A nanobody against an APOBEC-3C-like enzyme

The target was the DNA dC->dU-editing enzyme APOBEC-3C-like from Acipenseroidei.

Target sequence: MIASSDADSKTNSSHKRSSFIKMNRIPDDVFNFQFENLQLAYGRNDTWLCQIRSVNGGEAALQVFKNEGSEHAEEICLRENEAAIKEADRSEITWYLSWSSCERCAPQIITFVEKHANVKLNIFVSRLFRHDSEPHRKGLRALSQHERIGLKVMTLADFQDCFDRFVGEGTGFQNWEDLAGNSARYAAILEGITGAGPRLAF

Starting nanobody, numbered sequentially along the chain: QVQLQESGGGLVQPGGSLRLSCAASGSSLSIYNMGWYRQAPGKQRELVAAISRTGLTYYADSVKGRFTISRDNAKNTVYLQMNSLKPEDTAVYYCTAQEVDDTDQYWGQGTQVTVSS

The two are predicted to dock like this:
């Protein structure tokens, strides 16, 4: 978790309040700040998660999560969706993440997908969080190796799809100057970590 | 804990220049990524520029080409050189520090920059 507050502090009631927030859209200025795939992503202290969930091949449900206090966006998303996933015959889930999952969240995602054999998950990331850290590298490697989890760095097309679904109208997608170069740089780093090119679970 | 003190703000005419300084105490700046935010009246604060421990920089589009962030670790100071100033640059400017392995940001008290005829 990357937050301007004490991320792991024991706050009396803030965790309960964060569970009340449900979103399916992001303001265009928030998207452009949080998802820009910079080499130095200063001030981007939270992870934003845009989820597309298709249940039994049905209409996609869109949800947005972000870090709340010490709880990471991934943790909130999995908790909030578990009941619906249990009731479905199959779920195909796409995540657009502003930061790749940390060393704590990666095993939680894997545990969740193992618990729910009917889930296939594709994870698209703007930036690689602490990709020089071996615990984080191990997490990324484990995610990429799971047969029902795909892991990929976002390309221009992925940023555009995320924008179209979760932002839509407004000032428009800004197509950041170094987007393609930064995307290629992060993709090469991820390939170096995982030993393979990107693979999608569906 | 690092403590940050900004200086160099003031009143300047459009097209003018100012250099902001951010002096750190209580810790060496060498372990921090550093940034400048600004906040105009009635607006949310926004990141203006940042510089990593290793010198990699970021600039908001609104200031790119006009502002330059730099650091002098020997003087434990970060600078923001602001050229070609415009009325829309009027704001309180805050120096910030963030350790690479920590999500907490440390903030100075701010210095006022006013660009006006």
């Amino acid at each position: 978790m990357i937050a301007s507050s004490d991320a792991d502090s024991k706050t009396n009631s803030s965790h309960k309040r964060s569970s009340f927030i449900k979103m399916n859209r992001i303001p265009d200025d928030v998207f452009n700040f949080q998802f820009e795939n910079l080499q130095l992503a200063y001030g981007r202290n939270d992870t934003w998660l845009c989820q597309i969930r298709s249940v039994n091949g049905g209409e996609a449900a869109l949800q947005v999560f972000k870090n709340e206090g010490s709880e990471h966006a991934e943790e909130i998303c999995l908790r909030e969706n578990e009941a619906a996933i249990k009731e479905a015959d199959r779920s195909e889930i796409t995540w657009y993440l502003s930061w790749s999952s940390c060393e704590r969240c990666a095993p939680q995602i894997i545990t969740f997908v193992e618990k729910h054999a009917n889930v296939k998950l594709n994870i698209f990331v703007s930036r690689l969080f602490r990709h020089d850290s071996e615990p984080h590298r191990k997490g990324l490697r484990a995610l990429s190796q799971h047969e029902r989890i795909g892991l990929k760095v976002m390309t221009l097309a992925d940023f555009q799809d995320c924008f179209d679904r979760f932002v839509g109208e407004g000032t428009g997608f800004q197509n950041w100057e170094d987007l393609a170069g930064n995307s290629a740089r992060y993709a090469a780093i991820l390939e170096g970590i995982t030993g393979a090119g990107p693979r999608l679970a569906f | 804990q690092v403590q940050l003190q900004e200086s160099g703000g003031g009143l300047v005419q459009p097209g003018g220049s100012l250099r902001l300084s951010c002096a750190a105490s209580g810790s060496s700046l060498s372990i921090y990524n550093m940034g400048w935010y600004r906040q105009a009246p009635g607006k949310q604060r926004e990141l203006v520029a940042a510089i990593s421990r290793t010198g990699l920089t970021y600039y908001a589009d609104s200031v790119k080409g006009r502002f330059t962030i730099s650091r002098d670790n020997a003087k434990n100071t970060v600078y923001l050189q602001m050229n070609s100033l415009k009325p829309e640059d009027t704001a309180v400017y805050y120096c910030t520090a963030q350790e690479v392995d920590d999500t907490d940001q440390y903030w100075g008290q701010g210095t006022q920059v006013t660009v006006s005829s």

Nothing here rests on binding measurements; every structure and every effect was predicted.

Let us begin with p.Val100Asp, in the binder's CDR3. Compared with the reference, meaning the best design so far, its predicted binding was weaker. The valine had no consistent partner, and the aspartate only grazed target Gln39 and Leu40. The binder shifted, gaining hydrogen bonds from its Asp101 to target Arg130 and His131, but losing contacts from CDR2 and a backbone hydrogen bond to target Tyr42. That exchange apparently did not pay.

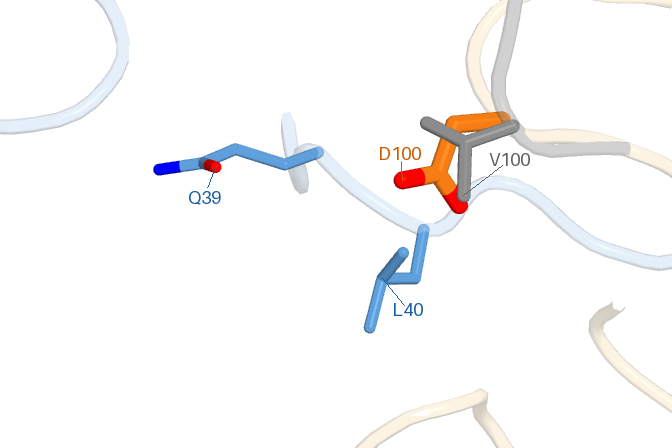
Position 100 in p.Val100Asp near target Gln39 and Leu40, with the old side chain gray, the new one orange and target residues blue. Each close-up shows one of several predicted models, with close polar atoms joined by dashes; only those that persist from model to model count as bonds in the text.

The next step was p.Asn33Asp, in CDR1. Against the reference, this variant lost heavily on predicted affinity. Asn33 had rested against target Tyr42, and with aspartate the complex could not be modelled reliably. The two side chains are nearly the same shape, so the likely problem was a negative charge beside the aromatic ring.

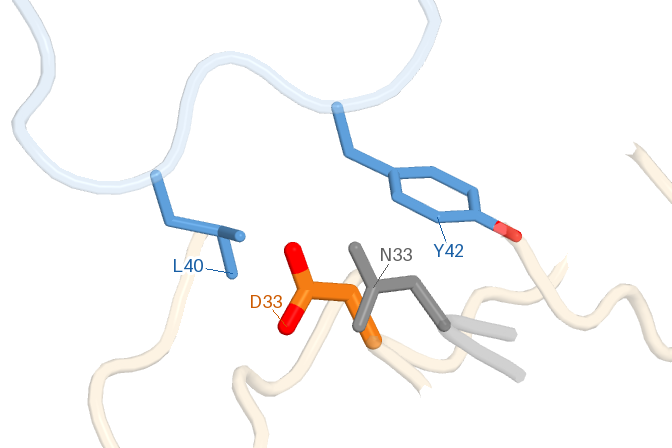
The p.Asn33Asp mutation with target Leu40 and Tyr42.

One position along came p.Met34Asp. Its computed binding strength seemed far lower than the reference's. Met34 had only brushed target Tyr42, yet the variant had no dependable binding mode. This side chain usually points into a nanobody's core, where a charge could unsettle the support for CDR1.

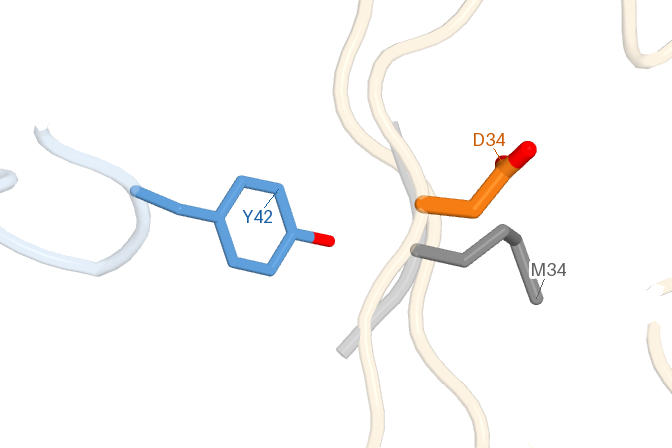
The p.Met34Asp mutation with target Tyr42.

We then had p.Met34Phe together with p.Val100Asp. This variant gained predicted affinity and became the reference, with both mutations carried forward. Phe34 still only brushed target Tyr42, and Asp100 had no regular partner. The binder repositioned, however, giving up CDR2 contacts while its Asn33 reached target Leu40, its Ala97 made a backbone hydrogen bond to Tyr42, and its Gln98 bonded to the backbone of Gly43. Since Asp100 alone had been unfavorable, I would suspect an indirect effect of the phenylalanine or of the pairing, but Phe34 was never tried alone.

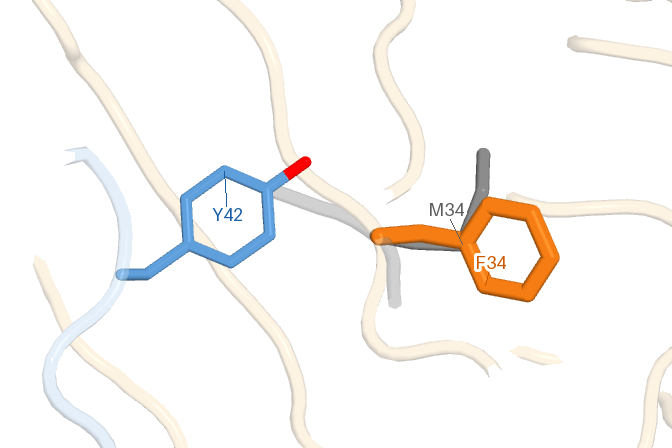
The p.Met34Phe mutation with target Tyr42.

After p.Gln98Tyr, in CDR3, modelled binding of the target deteriorated sharply. The glutamine had lain against target Tyr42 while hydrogen bonding to Asn45 and the Gly43 backbone. With tyrosine, no convincing complex emerged. A rigid, bulky ring probably could not fit where a slender polar chain had served.

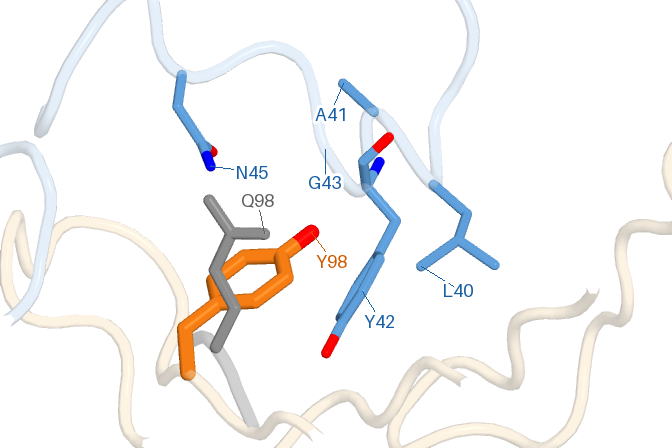
The p.Gln98Tyr mutation with target Leu40, Ala41, Tyr42, Gly43 and Asn45.

Further along CDR3, p.Thr103Ile versus the reference came out weaker in the prediction. Both threonine and isoleucine sat against target Asn45, Trp99 and Phe129, so the greasier side chain found no new partner. Meanwhile, binder Gln98 lost its hydrogen bonds to target Gly43 and Asn45, which may account for the decline.

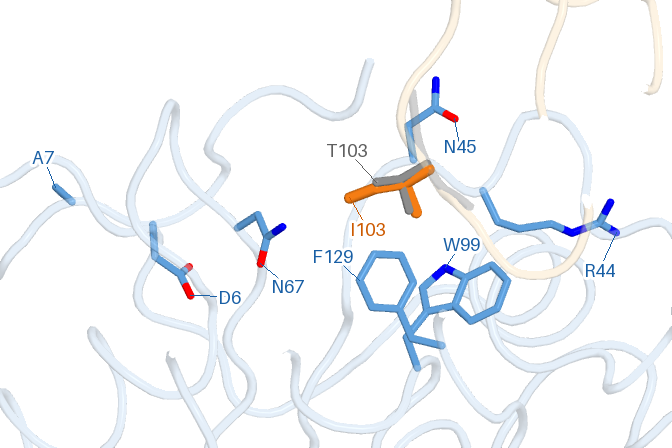
The p.Thr103Ile mutation with nearby target residues, including Asn45, Trp99 and Phe129.

That brings us to p.Tyr58Ser, in CDR2. Against the reference it won on predicted affinity, and it was carried forward. The tyrosine had made only glancing contact with target Leu40, and the serine was similarly distant from Leu38 and Leu40. But the binder moved: its Leu56 regained target Gln39, and its Asp101 formed a salt bridge with Arg130. In return, the contacts newly acquired by binder Asn33, Ala97 and Gln98 were lost. Removing an underused ring may have let the binder settle more comfortably.

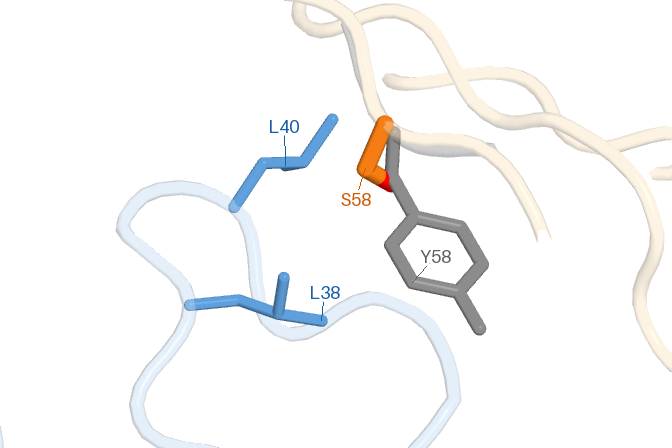
The p.Tyr58Ser mutation with target Leu38 and Leu40.

Next was p.Gly35Thr, at the end of CDR1. Predicted binding strength appeared far below that of the reference. Gly35 had made a backbone hydrogen bond to target Tyr42, and the threonine variant could not be placed with confidence. Glycine has no side chain, and that empty space was probably what let the tyrosine approach the backbone.

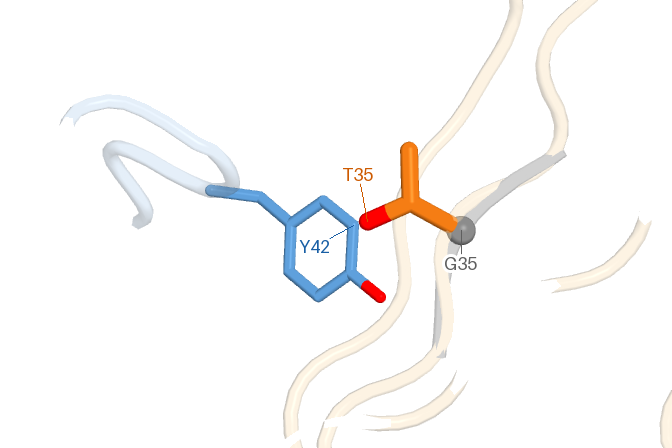
The p.Gly35Thr mutation with target Tyr42.

With p.Asn33Leu, the binder kept about the same predicted affinity, and the reference was unchanged. Leucine leaned on target Tyr42 as asparagine had. Binder Ser58 gained contact with target Leu40, including a hydrogen bond to its backbone, and the salt bridge to Arg130 passed from binder Asp101 to Asp100. Recalling the aspartate, we can infer that position 33 accepted polar or nonpolar side chains of this size, provided they were neutral.

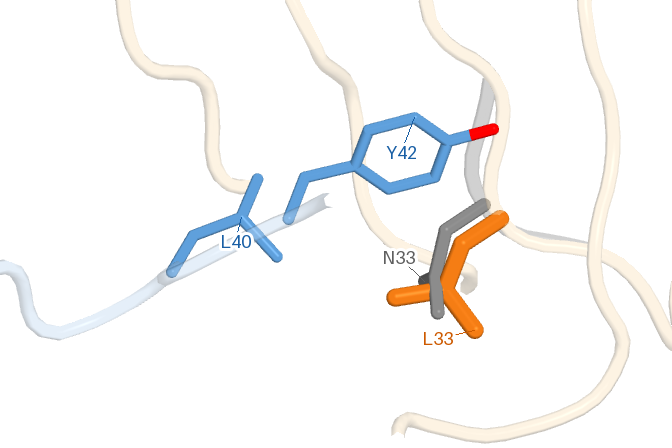
The p.Asn33Leu mutation with target Leu40 and Tyr42.

Following p.Asp102Arg, in CDR3, computed binding improved, and this variant became the reference. The aspartate had no stable contact. Arginine lay against target Asn45, Trp99 and Phe129, and hydrogen bonded to Thr47 and the Asn45 backbone. Its long chain and flat, charged tip plausibly suited a patch that mixed aromatic rings with hydrogen bond acceptors. Nearby, binder Asp100 took over the Arg130 salt bridge from Asp101, which now met target Trp99, and binder Ala97 recovered its backbone bond to Tyr42.

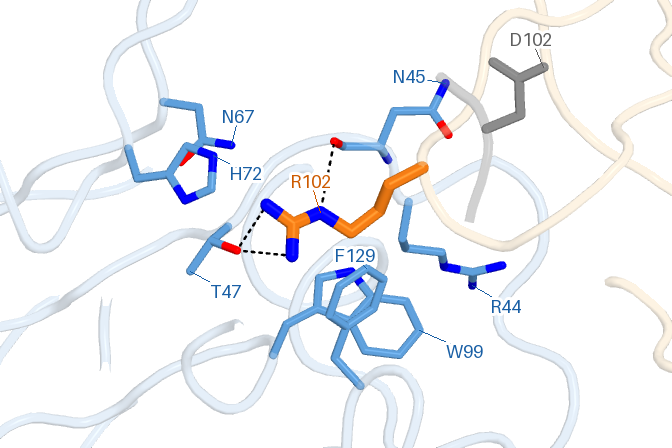
The p.Asp102Arg mutation with nearby target residues, including Asn45, Thr47, Trp99 and Phe129.

Back in CDR2, p.Leu56Gly versus the reference was predicted to be weaker. Leucine had covered target Gln39 and Leu40, whereas glycine hardly reached Leu40. Nothing else changed appreciably, so the lost nonpolar packing is the simplest explanation.

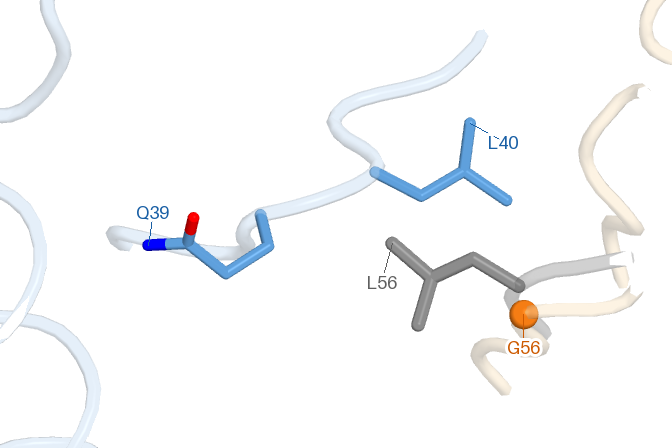
The p.Leu56Gly mutation with target Gln39 and Leu40.

Then came p.Asp101Phe, in CDR3, which lost to the reference on modelled affinity. The aspartate had sat against target Trp99 and Phe129, while phenylalanine touched Phe129 and Arg130. You might expect a ring to suit those neighbors. But binder Asp100 lost its salt bridge, and binder Arg102 let go of target Asn45, suggesting that the bulky residue disturbed the loop on either side.

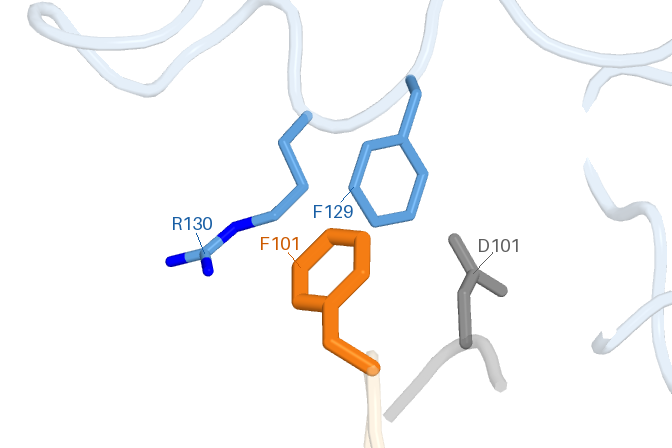
The p.Asp101Phe mutation with target Phe129 and Arg130.

For p.Gln98Lys, predicted binding strength seemed lower than for the reference. Like glutamine, lysine lay along target Tyr42 and hydrogen bonded to Asn45, so the contacts do not explain the difference. Partly burying a charge may have carried a cost that the neutral amide avoided.

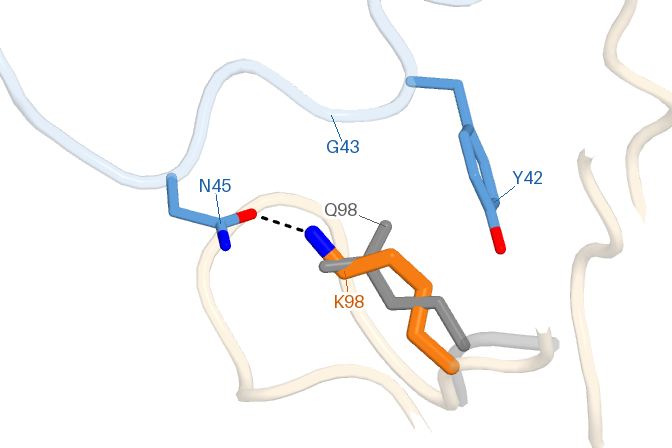
The p.Gln98Lys mutation with target Tyr42, Gly43 and Asn45.

Another step combined p.Ala50Gln and p.Ser58Thr, both in CDR2. The variant lost a great deal of predicted affinity. Ala50 had been snug against target Tyr42, and Ser58 had only skimmed Leu40; after the change, no credible arrangement was found. Crowding of the tyrosine by glutamine is plausible, but we cannot separate the effects of the two mutations.

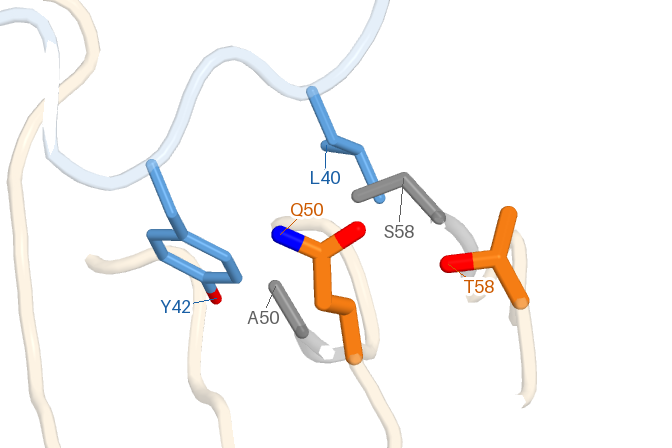
The p.Ala50Gln and p.Ser58Thr mutations with target Leu40 and Tyr42.

After p.Asn33Leu, now in the design carrying Arg102, predicted binding remained comparable, and the reference kept its asparagine. Either residue rested against target Tyr42, and the surrounding contacts held. Once more, added hydrophobicity at this position seemed to buy nothing.

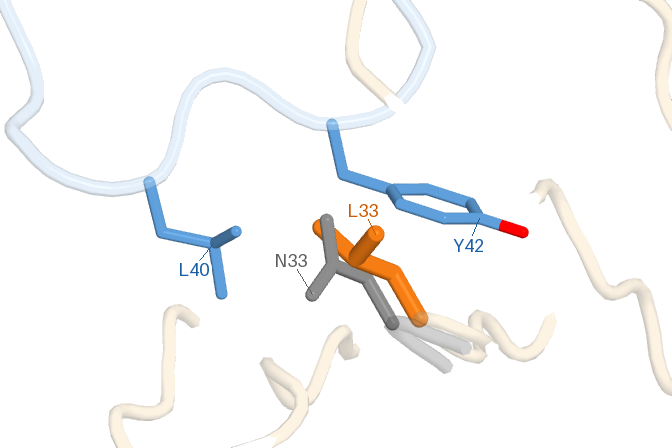
The p.Asn33Leu mutation beside target Leu40 and Tyr42.

We turn to p.Arg102Thr, whose computed binding was weaker than the reference's. Threonine touched target Arg130 but gave up the arginine's contacts with Asn45, Thr47, Trp99 and Phe129. The binder shifted and made some new contacts, including a backbone bond from its Asp101 to Arg130, but its Tyr37 left target Tyr42 and its Leu56 left Gln39 and Leu40. Like the original aspartate, threonine was probably too short for the arginine's job.

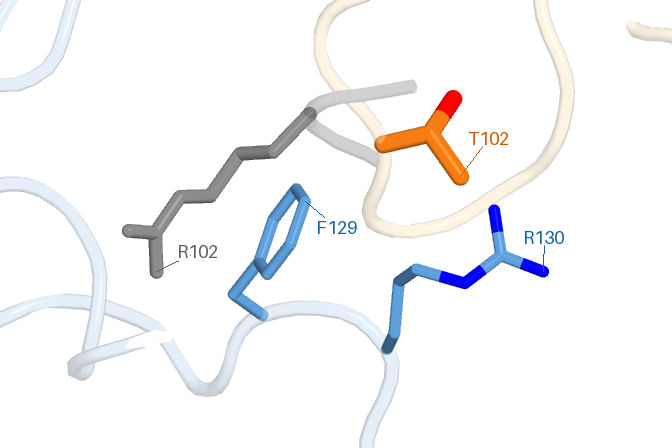
The p.Arg102Thr mutation with target Phe129 and Arg130.

The best design overall therefore carried p.Met34Phe, p.Tyr58Ser, p.Val100Asp and p.Asp102Arg. It was predicted to bind far better than the starting nanobody, with a confidently modelled interface.

Final sequence: QVQLQESGGGLVQPGGSLRLSCAASGSSLSIYNFGWYRQAPGKQRELVAAISRTGLTSYADSVKGRFTISRDNAKNTVYLQMNSLKPEDTAVYYCTAQEDDRTDQYWGQGTQVTVSS

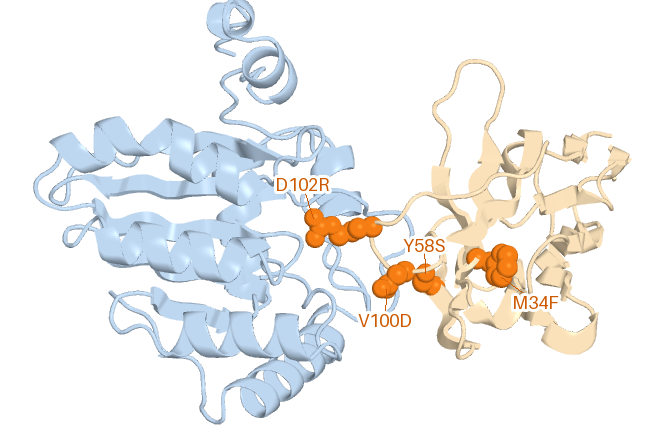
The whole final complex, with the target pale blue, the binder pale orange and side chains that differ from the start as orange spheres.

So what does this target want? Above all, the predictions favored a close fit around its Tyr42. Binder Asn33, Tyr37, Leu47, Ala50, Gln98 and Gln105 surrounded that residue, while Gly35, Thr96 and Ala97 hydrogen bonded to it. They favored glycine at binder position 35, neutral asparagine or leucine at 33, glutamine at 98 and a hydrophobic residue at 34, with 50 probably best left small.

Around that center, they favored leucine at binder position 56 to cover target Gln39 and Leu40, and serine over tyrosine at 58. In CDR3, they favored a long arginine at 102 to reach target Asn45, Thr47, Trp99 and Phe129. Binder Asp100 paired with target Arg130 in the best design, although it had been unfavorable when introduced alone.

The predictions argued against negative charge at binder positions 33 and 34, added bulk or charge close to target Tyr42, shortening the side chains at 56 or 102, and greasier replacements at 101 or 103, where the apparent price was the polar contacts of neighboring residues.